User: The target is cytochrome c from Alphaproteobacteria (residues unprefixed): MLKLHLRTVPVGASLLCAAIAQAQPAAPAPENAPFEVEQVFAGTCGFCHSDGGRAAGKGPQLMNSPRDDDFLRNRIKLGKQGAMPAFDGAFTDAQIDLIVKYIRALKPREG

The starting antibody Fv (chains H: and L:, each numbered sequentially): VH: QVQLVQSGAEVKKPGASVKVSCKASGYTSDFDAYHWVRQAPGQGLEWMGYINPGFGMLKYNEKFRGKATMTSDTSASTAYMELSSLRSDDTAVYYCARVEVDDYSGPYWGQGTTVTVSS VL: DIVMTQSPSTLSASVGDRVTITCKASQDISYLLAWYQQKPGKAPKLLISDATYLQSGVPSRFSGSGSGTEFTLTISSLQPDDFATYFCQQKLKDPSTFGQGTKLEIK

Computed backbone of the complex, before any changes:
């Protein structure tokens, strides 16, 4: 079993190993796991935006942000020099829109 | 209120070094960045880089890599910039600016430190 | 490096005039532009962040507009305190860069 290759084993001198490596889908990408925005937020944004964005931490509180959606979208895409990384390489525009919608839906936790 | 006080003016000979300090007072966040900006006599503003001790971030304008060394002492709320191998064209006013992580406060600027390099 | 070009380099105006200062970026910087005022012997003072957002304590006669590559600072009715040098700064890419400045002088 090759560590840097697919779990399939290349077959001899023939190029049939490429056919076995094709067991992975060619990426009907939208059919894979959905973009679970709460989990993505917790794993990516929650290190700095505490309590799922409801409280300040290393970054500001996002719940009840006075900034408009264009600002939030652009801040996520482009970051802030010296403070917040840019995410335009990690998320599509549609995924960023879902993050903005998640932020806008934030409410205080029920006690 | 946050205030930045920089160390006093320095007169140096070519080849010497200088270390400029920038002390923040008032309530401050460990996650704000210190930026350094220089202004040569009669010239515009030139960004030198930043240090963000809370995020462990350090970035130099490549023009100043090897010339400037930025450090910080978080317990003293103080940022430092050392300039090495000074030349006459390093003569400038050097500003620190503290850029807050929140978007609602403007940066706070130090008063500037004049460094004069002459034989 | 992103080059920021201000125009004009020097502007003479009278109290009460409406003045505009333009800043052009050599590439698209979205809204990531700041405007500063600097008086002789003083540190720069932030007037406008993110192209259009007026800072607390800055008089409402100051305004900013633009996005992409072209930005404008406007003073709607010039006051004696406004005679200074004005700089723009792009904050999209490292190294962050400033325009060369516009000196606003009393006519």
């Amino acid at each position: 079993m090759l560590k840097l290759h697919l779990r399939t084993v290349p077959v001899g001198a023939s190029l049939l190993c490429a056919a076995i490596a094709q067991a992975q889908p060619a990426a009907p990408a939208p059919e894979n796991a959905p973009f679970e925005v709460e989990q993505v937020f917790a794993g990516t944004c929650g290190f700095c935006h505490s309590d799922g964005g409801r409280a300040a931490g290393k970054g500001p509180q996002l719940m009840n942000s006075p900034r408009d959606d264009d600002f939030l979208r652009n801040r996520i895409k482009l970051g802030k020099q010296g403070a917040m990384p840019a995410f335009d390489g990690a998320f599509t525009d549609a995924q960023i829109d879902l993050i903005v919608k998640y932020i806008r839906a934030l409410k205080p936790r029920e006690g | 209120q946050v205030q930045l006080v920089q160390s006093g003016a320095e007169v140096k000979k070519p080849g010497a070094s200088v270390k400029v300090s920038c002390k923040a007072s008032g309530y401050t966040s460990d996650f704000d960045a210190y930026h350094w900006v220089r202004q040569a006599p009669g010239q515009g503003l030139e960004w030198m880089g930043y240090i963000n001790p809370g995020f462990g971030m350090l970035k130099y304008n490549e023009k100043f890599r090897g010339k400037a060394t930025m450090t910080s002492d978080t317990s003293a709320s103080t940022a430092y910039m050392e300039l090495s191998s000074l030349r006459s064209d390093d003569t400038a006013v050097y500003y620190c600016a503290r850029v807050e992580v929140d978007d609602y406060s403007g940066p706070y600027w130090g008063q500037g430190t004049t460094v004069t390099v002459s034989s | 490096d992103i080059v920021m070009t201000q125009s004009p380099s020097t502007l003479s105006a009278s109290v009460g005039d409406r003045v505009t200062i333009t800043c052009k970026a050599s590439q698209d910087i979205s809204y990531l532009l700041a405007w500063y005022q600097q008086k002789p012997g003083k540190a720069p003072k932030l007037l406008i962040s993110d192209a259009t957002y007026l800072q607390s304590g800055v008089p409402s006669r100051f305004s900013g507009s633009g996005s992409g590559t072209e930005f404008t600072l406007t003073i709607s009715s010039l006051q004696p305190d406004d005679f200074a040098t004005y700089f723009c700064q792009q904050k999209l890419k490292d190294p962050s860069t400033f325009g060369q400045g516009t000196k606003l002088e009393i006519k």

Expert: Every structure and outcome here is predicted, and none is measured.

User: H:V101 grazes K58, G59, P60, K80 and A83, and the H:D102 backbone hydrogen-bonds to K80. With H:V101A and H:D102N, would binding suffer?

Expert: Yes, predicted binding suffers. The mutant has no reliable pose, so contacts cannot explain why.

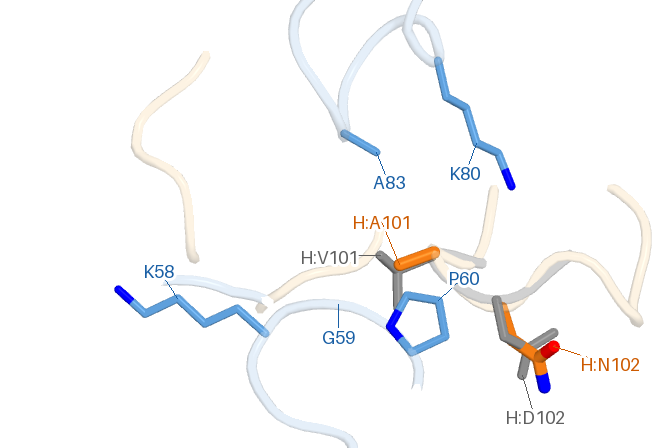
H:V101A and H:D102N overlaid on the earlier pose near K58 and K80, with old side chains gray, new ones orange and target residues blue. The close-ups each come from a single predicted structure, whose polar contacts are dashed; a bond that most other predictions lack is treated as absent in the text.

User: H:F31 rests against K58, and H:F55 against C48, K58 and A83. Does the H:F31Y, H:F55G mutant hold on more tightly?

Expert: Seemingly not; its predicted grip loosens, and its placement is uncertain. Losing the H:F55 ring may cost packing, but neither change is tested alone.

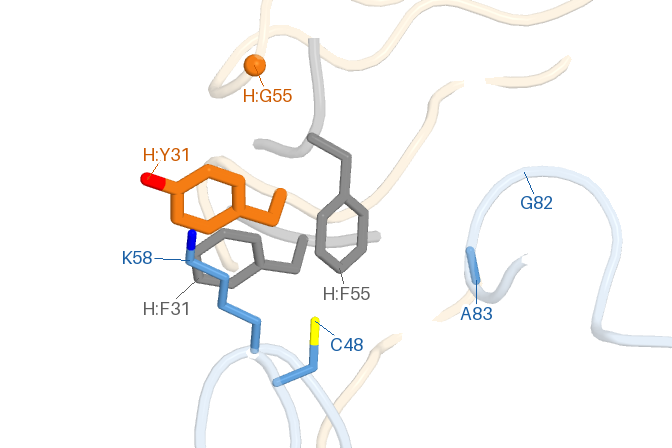
H:F31Y and H:F55G overlaid on the earlier pose near C48, K58 and A83.

User: H:V101 makes only glancing contact, H:Y104 lies against P66 and R67, and L:T52 has no stable partner. Do H:V101A, H:Y104E and L:T52K make the binder less sticky?

Expert: No, it is predicted to be stickier, and becomes the incumbent, the design to build on. L:K52 forms a salt bridge with D70, while H:A101 and H:E104 only brush the target. H:D102 gains packing against P60, and L:Y53 against D68. The new charge pair may help, though the credit cannot be divided.

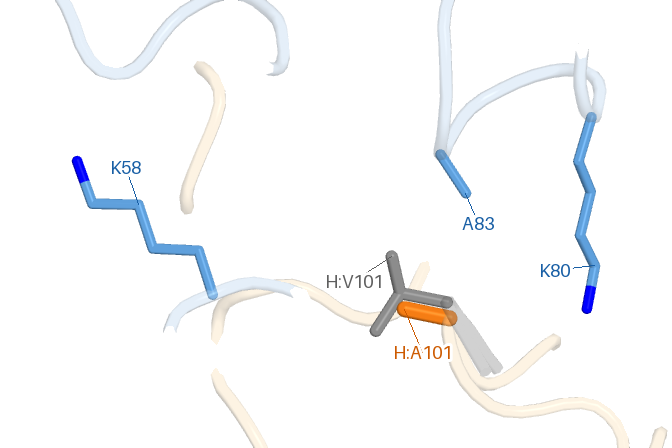
H:V101A near K58, K80 and A83, with the old binder overlaid on the new pose.

User: L:Y53 packs against D68 and F71, hydrogen-bonding to D68 and the F71 backbone; L:S96 grazes Q81. True or false: relative to the incumbent, L:Y53F with L:S96I would favor binding.

Expert: False; the pair strongly disfavors predicted binding. No dependable pose emerges. Phenylalanine lacks tyrosine's hydroxyl, so lost hydrogen bonding is one possible cause.

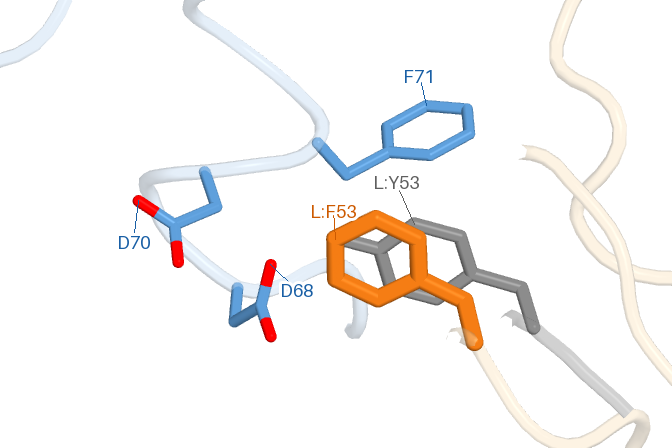
L:Y53F beside D68, D70 and F71.

User: H:A33 sits against G82, H:A101 skims K58, P60, K80 and A83, and L:D50 salt-bridges R75. Would binding suffer with H:A33Q, H:A101I and L:D50Y?

Expert: Yes, computed binding suffers. H:Q33 hydrogen-bonds to the Q81 backbone, H:I101 meets A83, and L:Y50 lies against F71 and hydrogen-bonds to R75. These gains may not repay the lost salt bridge and the Q81 contacts that H:Y50 and L:D94 give up.

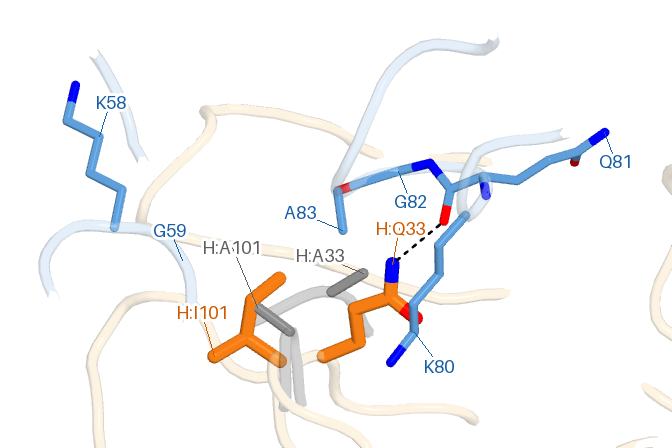
H:A101I and H:A33Q near Q81, G82 and A83.

User: H:D102 packs against P60, and H:P107 has no lasting target contact. Does the H:D102N, H:P107E mutant hold on more tightly?

Expert: Seemingly yes, by a large predicted margin, making it the incumbent. H:N102 hydrogen-bonds to the G57 backbone and rests on G59, while H:E107 stays unengaged. H:E104 now packs against R67 and F71 and pairs with R75, as H:D103 loses its salt bridges to R75 and K80. Unlike aspartate, asparagine's side chain can donate a hydrogen bond, which may reseat the loop. However, H:D102N also appears in the unfavorable first mutant, so its surroundings or H:P107E probably matter.

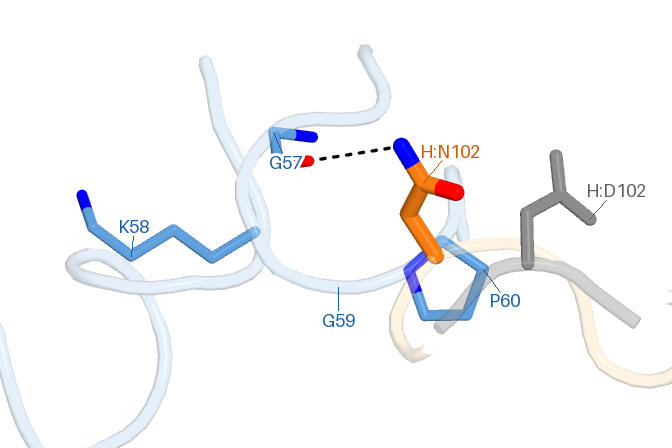
H:D102N near G57, G59 and P60, with the old binder overlaid on the new pose.

User: H:F55 nestles against C48, K58 and A83, while L:S30 brushes N74 and L78. With H:F55Y and L:S30T, does the binder become less sticky?

Expert: Yes, far less sticky in the prediction. H:Y55 lies against L16 instead, and L:T30 against L78. The added hydroxyl may fit poorly where the plain ring sits.

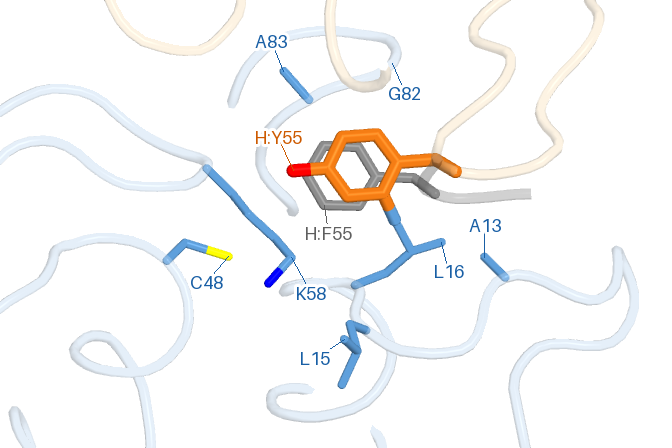
H:F55Y with L16, C48, K58 and A83.

User: H:F55 occupies that same patch, and L:Y31 leans on N74. True or false: H:F55V with L:Y31K would favor binding.

Expert: False; modelled binding falls sharply. H:V55 only grazes G82, and although L:K31 salt-bridges D70, the hydrogen bonds from H:E100 to K80 and H:N102 to G57 disappear. Valine is probably too short to replace the ring, and the lysine may also pull the binder out of position.

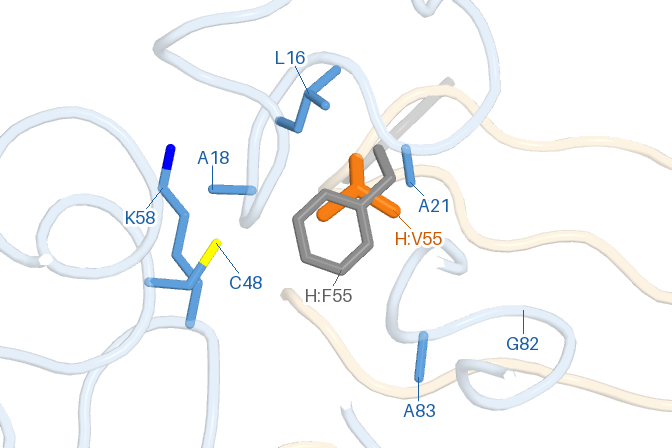
H:F55V with C48, K58, G82 and A83.

User: H:F31 packs against K58, and H:N102 engages G57 and G59. If H:F31V and H:N102D were made, would binding suffer?

Expert: Yes, predicted binding suffers greatly. H:V31 still meets K58, but H:D102 returns to P60, and H:D103 takes over from H:E104 at R67, F71 and R75. The earlier rearrangement reverses with H:E107 still present, which suggests the asparagine supports it, though H:F31V may add to the loss.

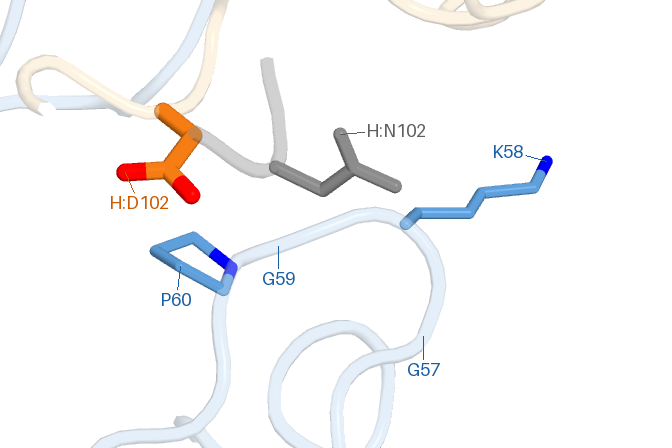
H:N102D beside G57, G59 and P60.

User: H:D103 skims P60 and K80, L:Y31 leans on N74, and L:Y53 rests on R67 while hydrogen-bonding to D68's side chain and backbone. Does the H:D103F, L:Y31L, L:Y53F mutant grip more tightly?

Expert: Seemingly not; its computed grip loosens. H:F103 and L:L31 make only glancing contact, and L:F53 packs against R67 and F71 without bonding to D68. The links from H:N102 to G57 and L:D50 to R67 also go. Hydrophobic contact seems a poor substitute for these polar interactions.

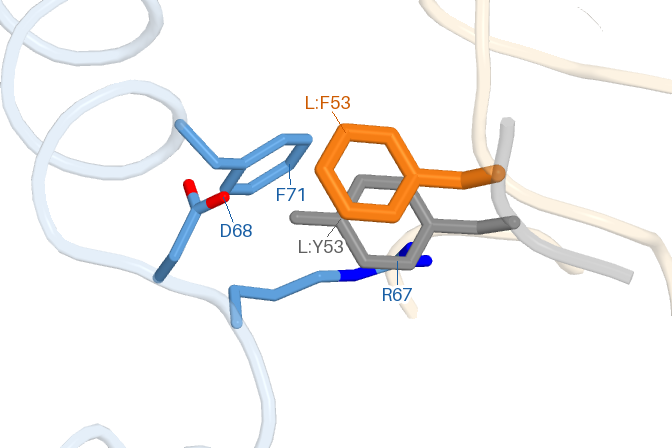
L:Y53F beside R67, D68 and F71.

User: L:D50 salt-bridges R67 and R75 and touches F71, while L:Y53 holds R67 and D68. Do L:D50L and L:Y53E leave the binder less sticky?

Expert: Yes, it is expected to be much less sticky. L:L50 scarcely reaches those partners. L:E53 pairs with R67, but L:K52 loses the salt bridge it makes with D68 in the incumbent. Likely costs are removing an acid from the arginines and placing one near acidic D68.

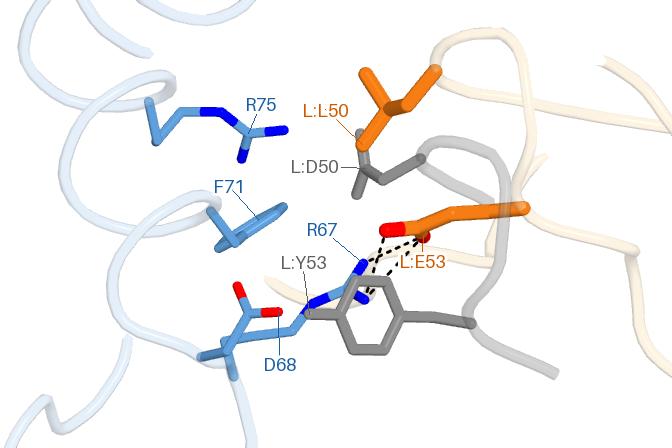
L:D50L and L:Y53E among R67, D68, F71 and R75.

User: H:E104 lies against R67 and F71 and salt-bridges R75 and K80; framework residue L:S49 grazes R67. True or false: H:E104D with L:S49Y would favor binding.

Expert: False; predicted binding is far weaker. H:D104 keeps F71 and R75 but holds K80 only through a backbone hydrogen bond. L:Y49 engages R67 and F71, while L:D50 loses its hold on both. Aspartate may be too short, and the tyrosine may crowd its neighbor.

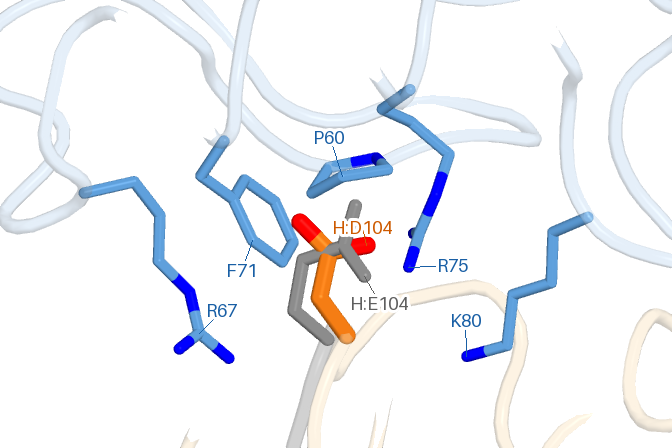
H:E104D among R67, F71, R75 and K80.

User: H:S105 hydrogen-bonds to R67, and L:Y31 rests on N74. Would binding suffer with H:S105Q and L:Y31N?

Expert: No, predicted binding actually improves, and this mutant becomes the incumbent. H:Q105 only brushes R67, and L:N31 still packs against N74. These contacts do not explain the gain.

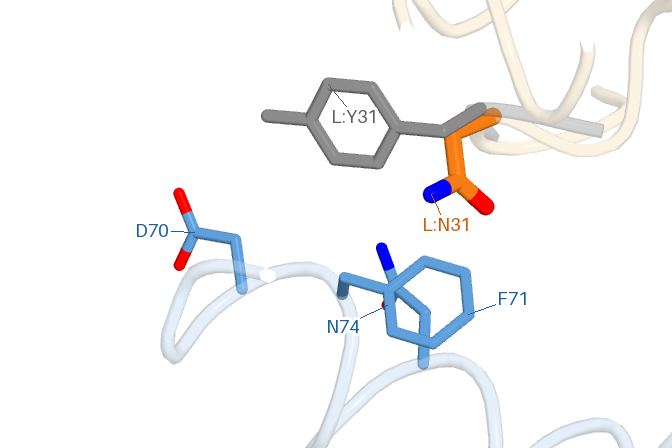
L:Y31N near D70, F71 and N74.

User: H:Y50 covers Q81 and G82, and H:M57 also meets G82. Does the H:Y50H, H:M57Y mutant hold on more tightly?

Expert: Seemingly not; its modelled grip loosens. H:H50 keeps only G82, while H:Y57 reaches G82 and A83. The smaller histidine's lost packing against Q81 may outweigh that addition.

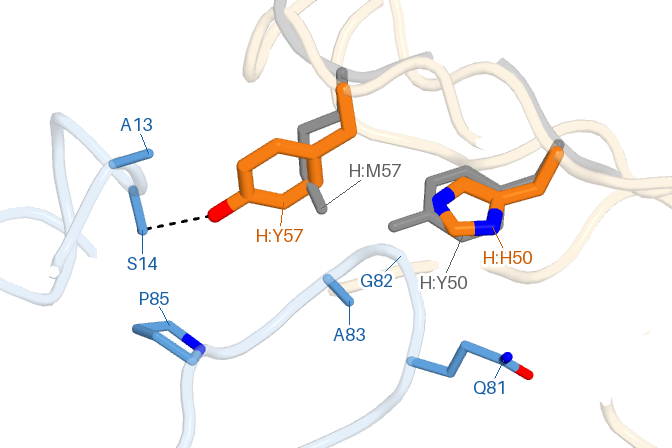
H:M57Y and H:Y50H near Q81, G82 and A83.

User: H:A101 lightly touches K58, G59, P60 and A83, and L:S30 hydrogen-bonds to N74. With H:A101Y and L:S30Q, does the binder become less sticky?

Expert: Yes, it is predicted to be far less sticky. H:Y101 presses against K58, G59 and P60, L:Q30 moves to L78, and the binder shifts on the target. H:N102 loses G57 and G59, and H:E104 its packing against R67. The bulky ring plausibly pushes the loop out of place.

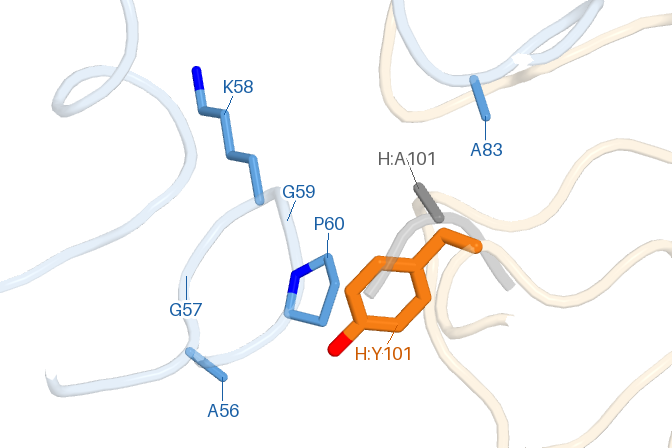
H:A101Y beside G57, K58, G59 and P60.

User: Which design is best overall?

Expert: The incumbent, carrying H:V101A, H:D102N, H:Y104E, H:S105Q, H:P107E, L:Y31N and L:T52K. It is predicted to bind far better than the start, with moderate confidence in its interface.

Its sequence: VH: QVQLVQSGAEVKKPGASVKVSCKASGYTSDFDAYHWVRQAPGQGLEWMGYINPGFGMLKYNEKFRGKATMTSDTSASTAYMELSSLRSDDTAVYYCARVEANDEQGEYWGQGTTVTVSS VL: DIVMTQSPSTLSASVGDRVTITCKASQDISNLLAWYQQKPGKAPKLLISDAKYLQSGVPSRFSGSGSGTEFTLTISSLQPDDFATYFCQQKLKDPSTFGQGTKLEIK

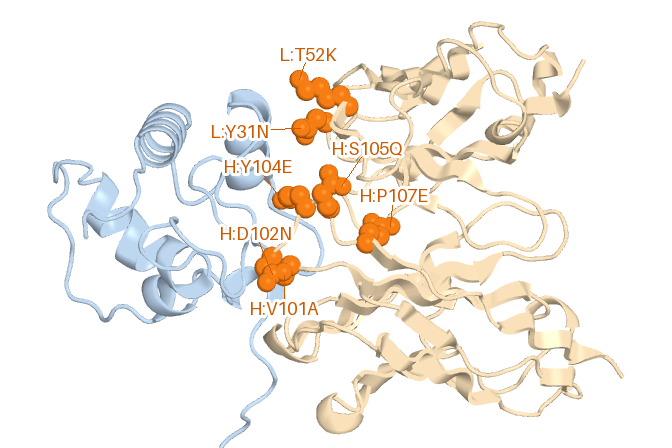
The whole final complex, with the target pale blue, the binder pale orange and side chains that differ from the start as orange spheres.

User: What does this target want from a binder?

Expert: The predictions favor acids facing its basic patch: glutamate at H:104 for R75 and K80, and aspartate at L:50 for R67 and R75. Nearby D68 suits lysine at L:52 and tyrosine's hydroxyl at L:53. Along the G57 to P60 loop, they favor a small residue at H:101 beside a hydrogen-bond donor, asparagine, at H:102.

Packing comes from H:F55 against C17, C48, K58 and A83, H:F31 against K58, H:Y50 and H:M57 around G82, and L:L32 and L:L92 against L78. Polar L:S30 and L:N31 meet N74, and L:D94 hydrogen-bonds to Q81.

The predictions disfavor replacing H:F55 or L:Y53, enlarging H:A101, shortening H:E104 and removing the charge of L:D50. Every mutant combines changes, so each of these preferences is an inference.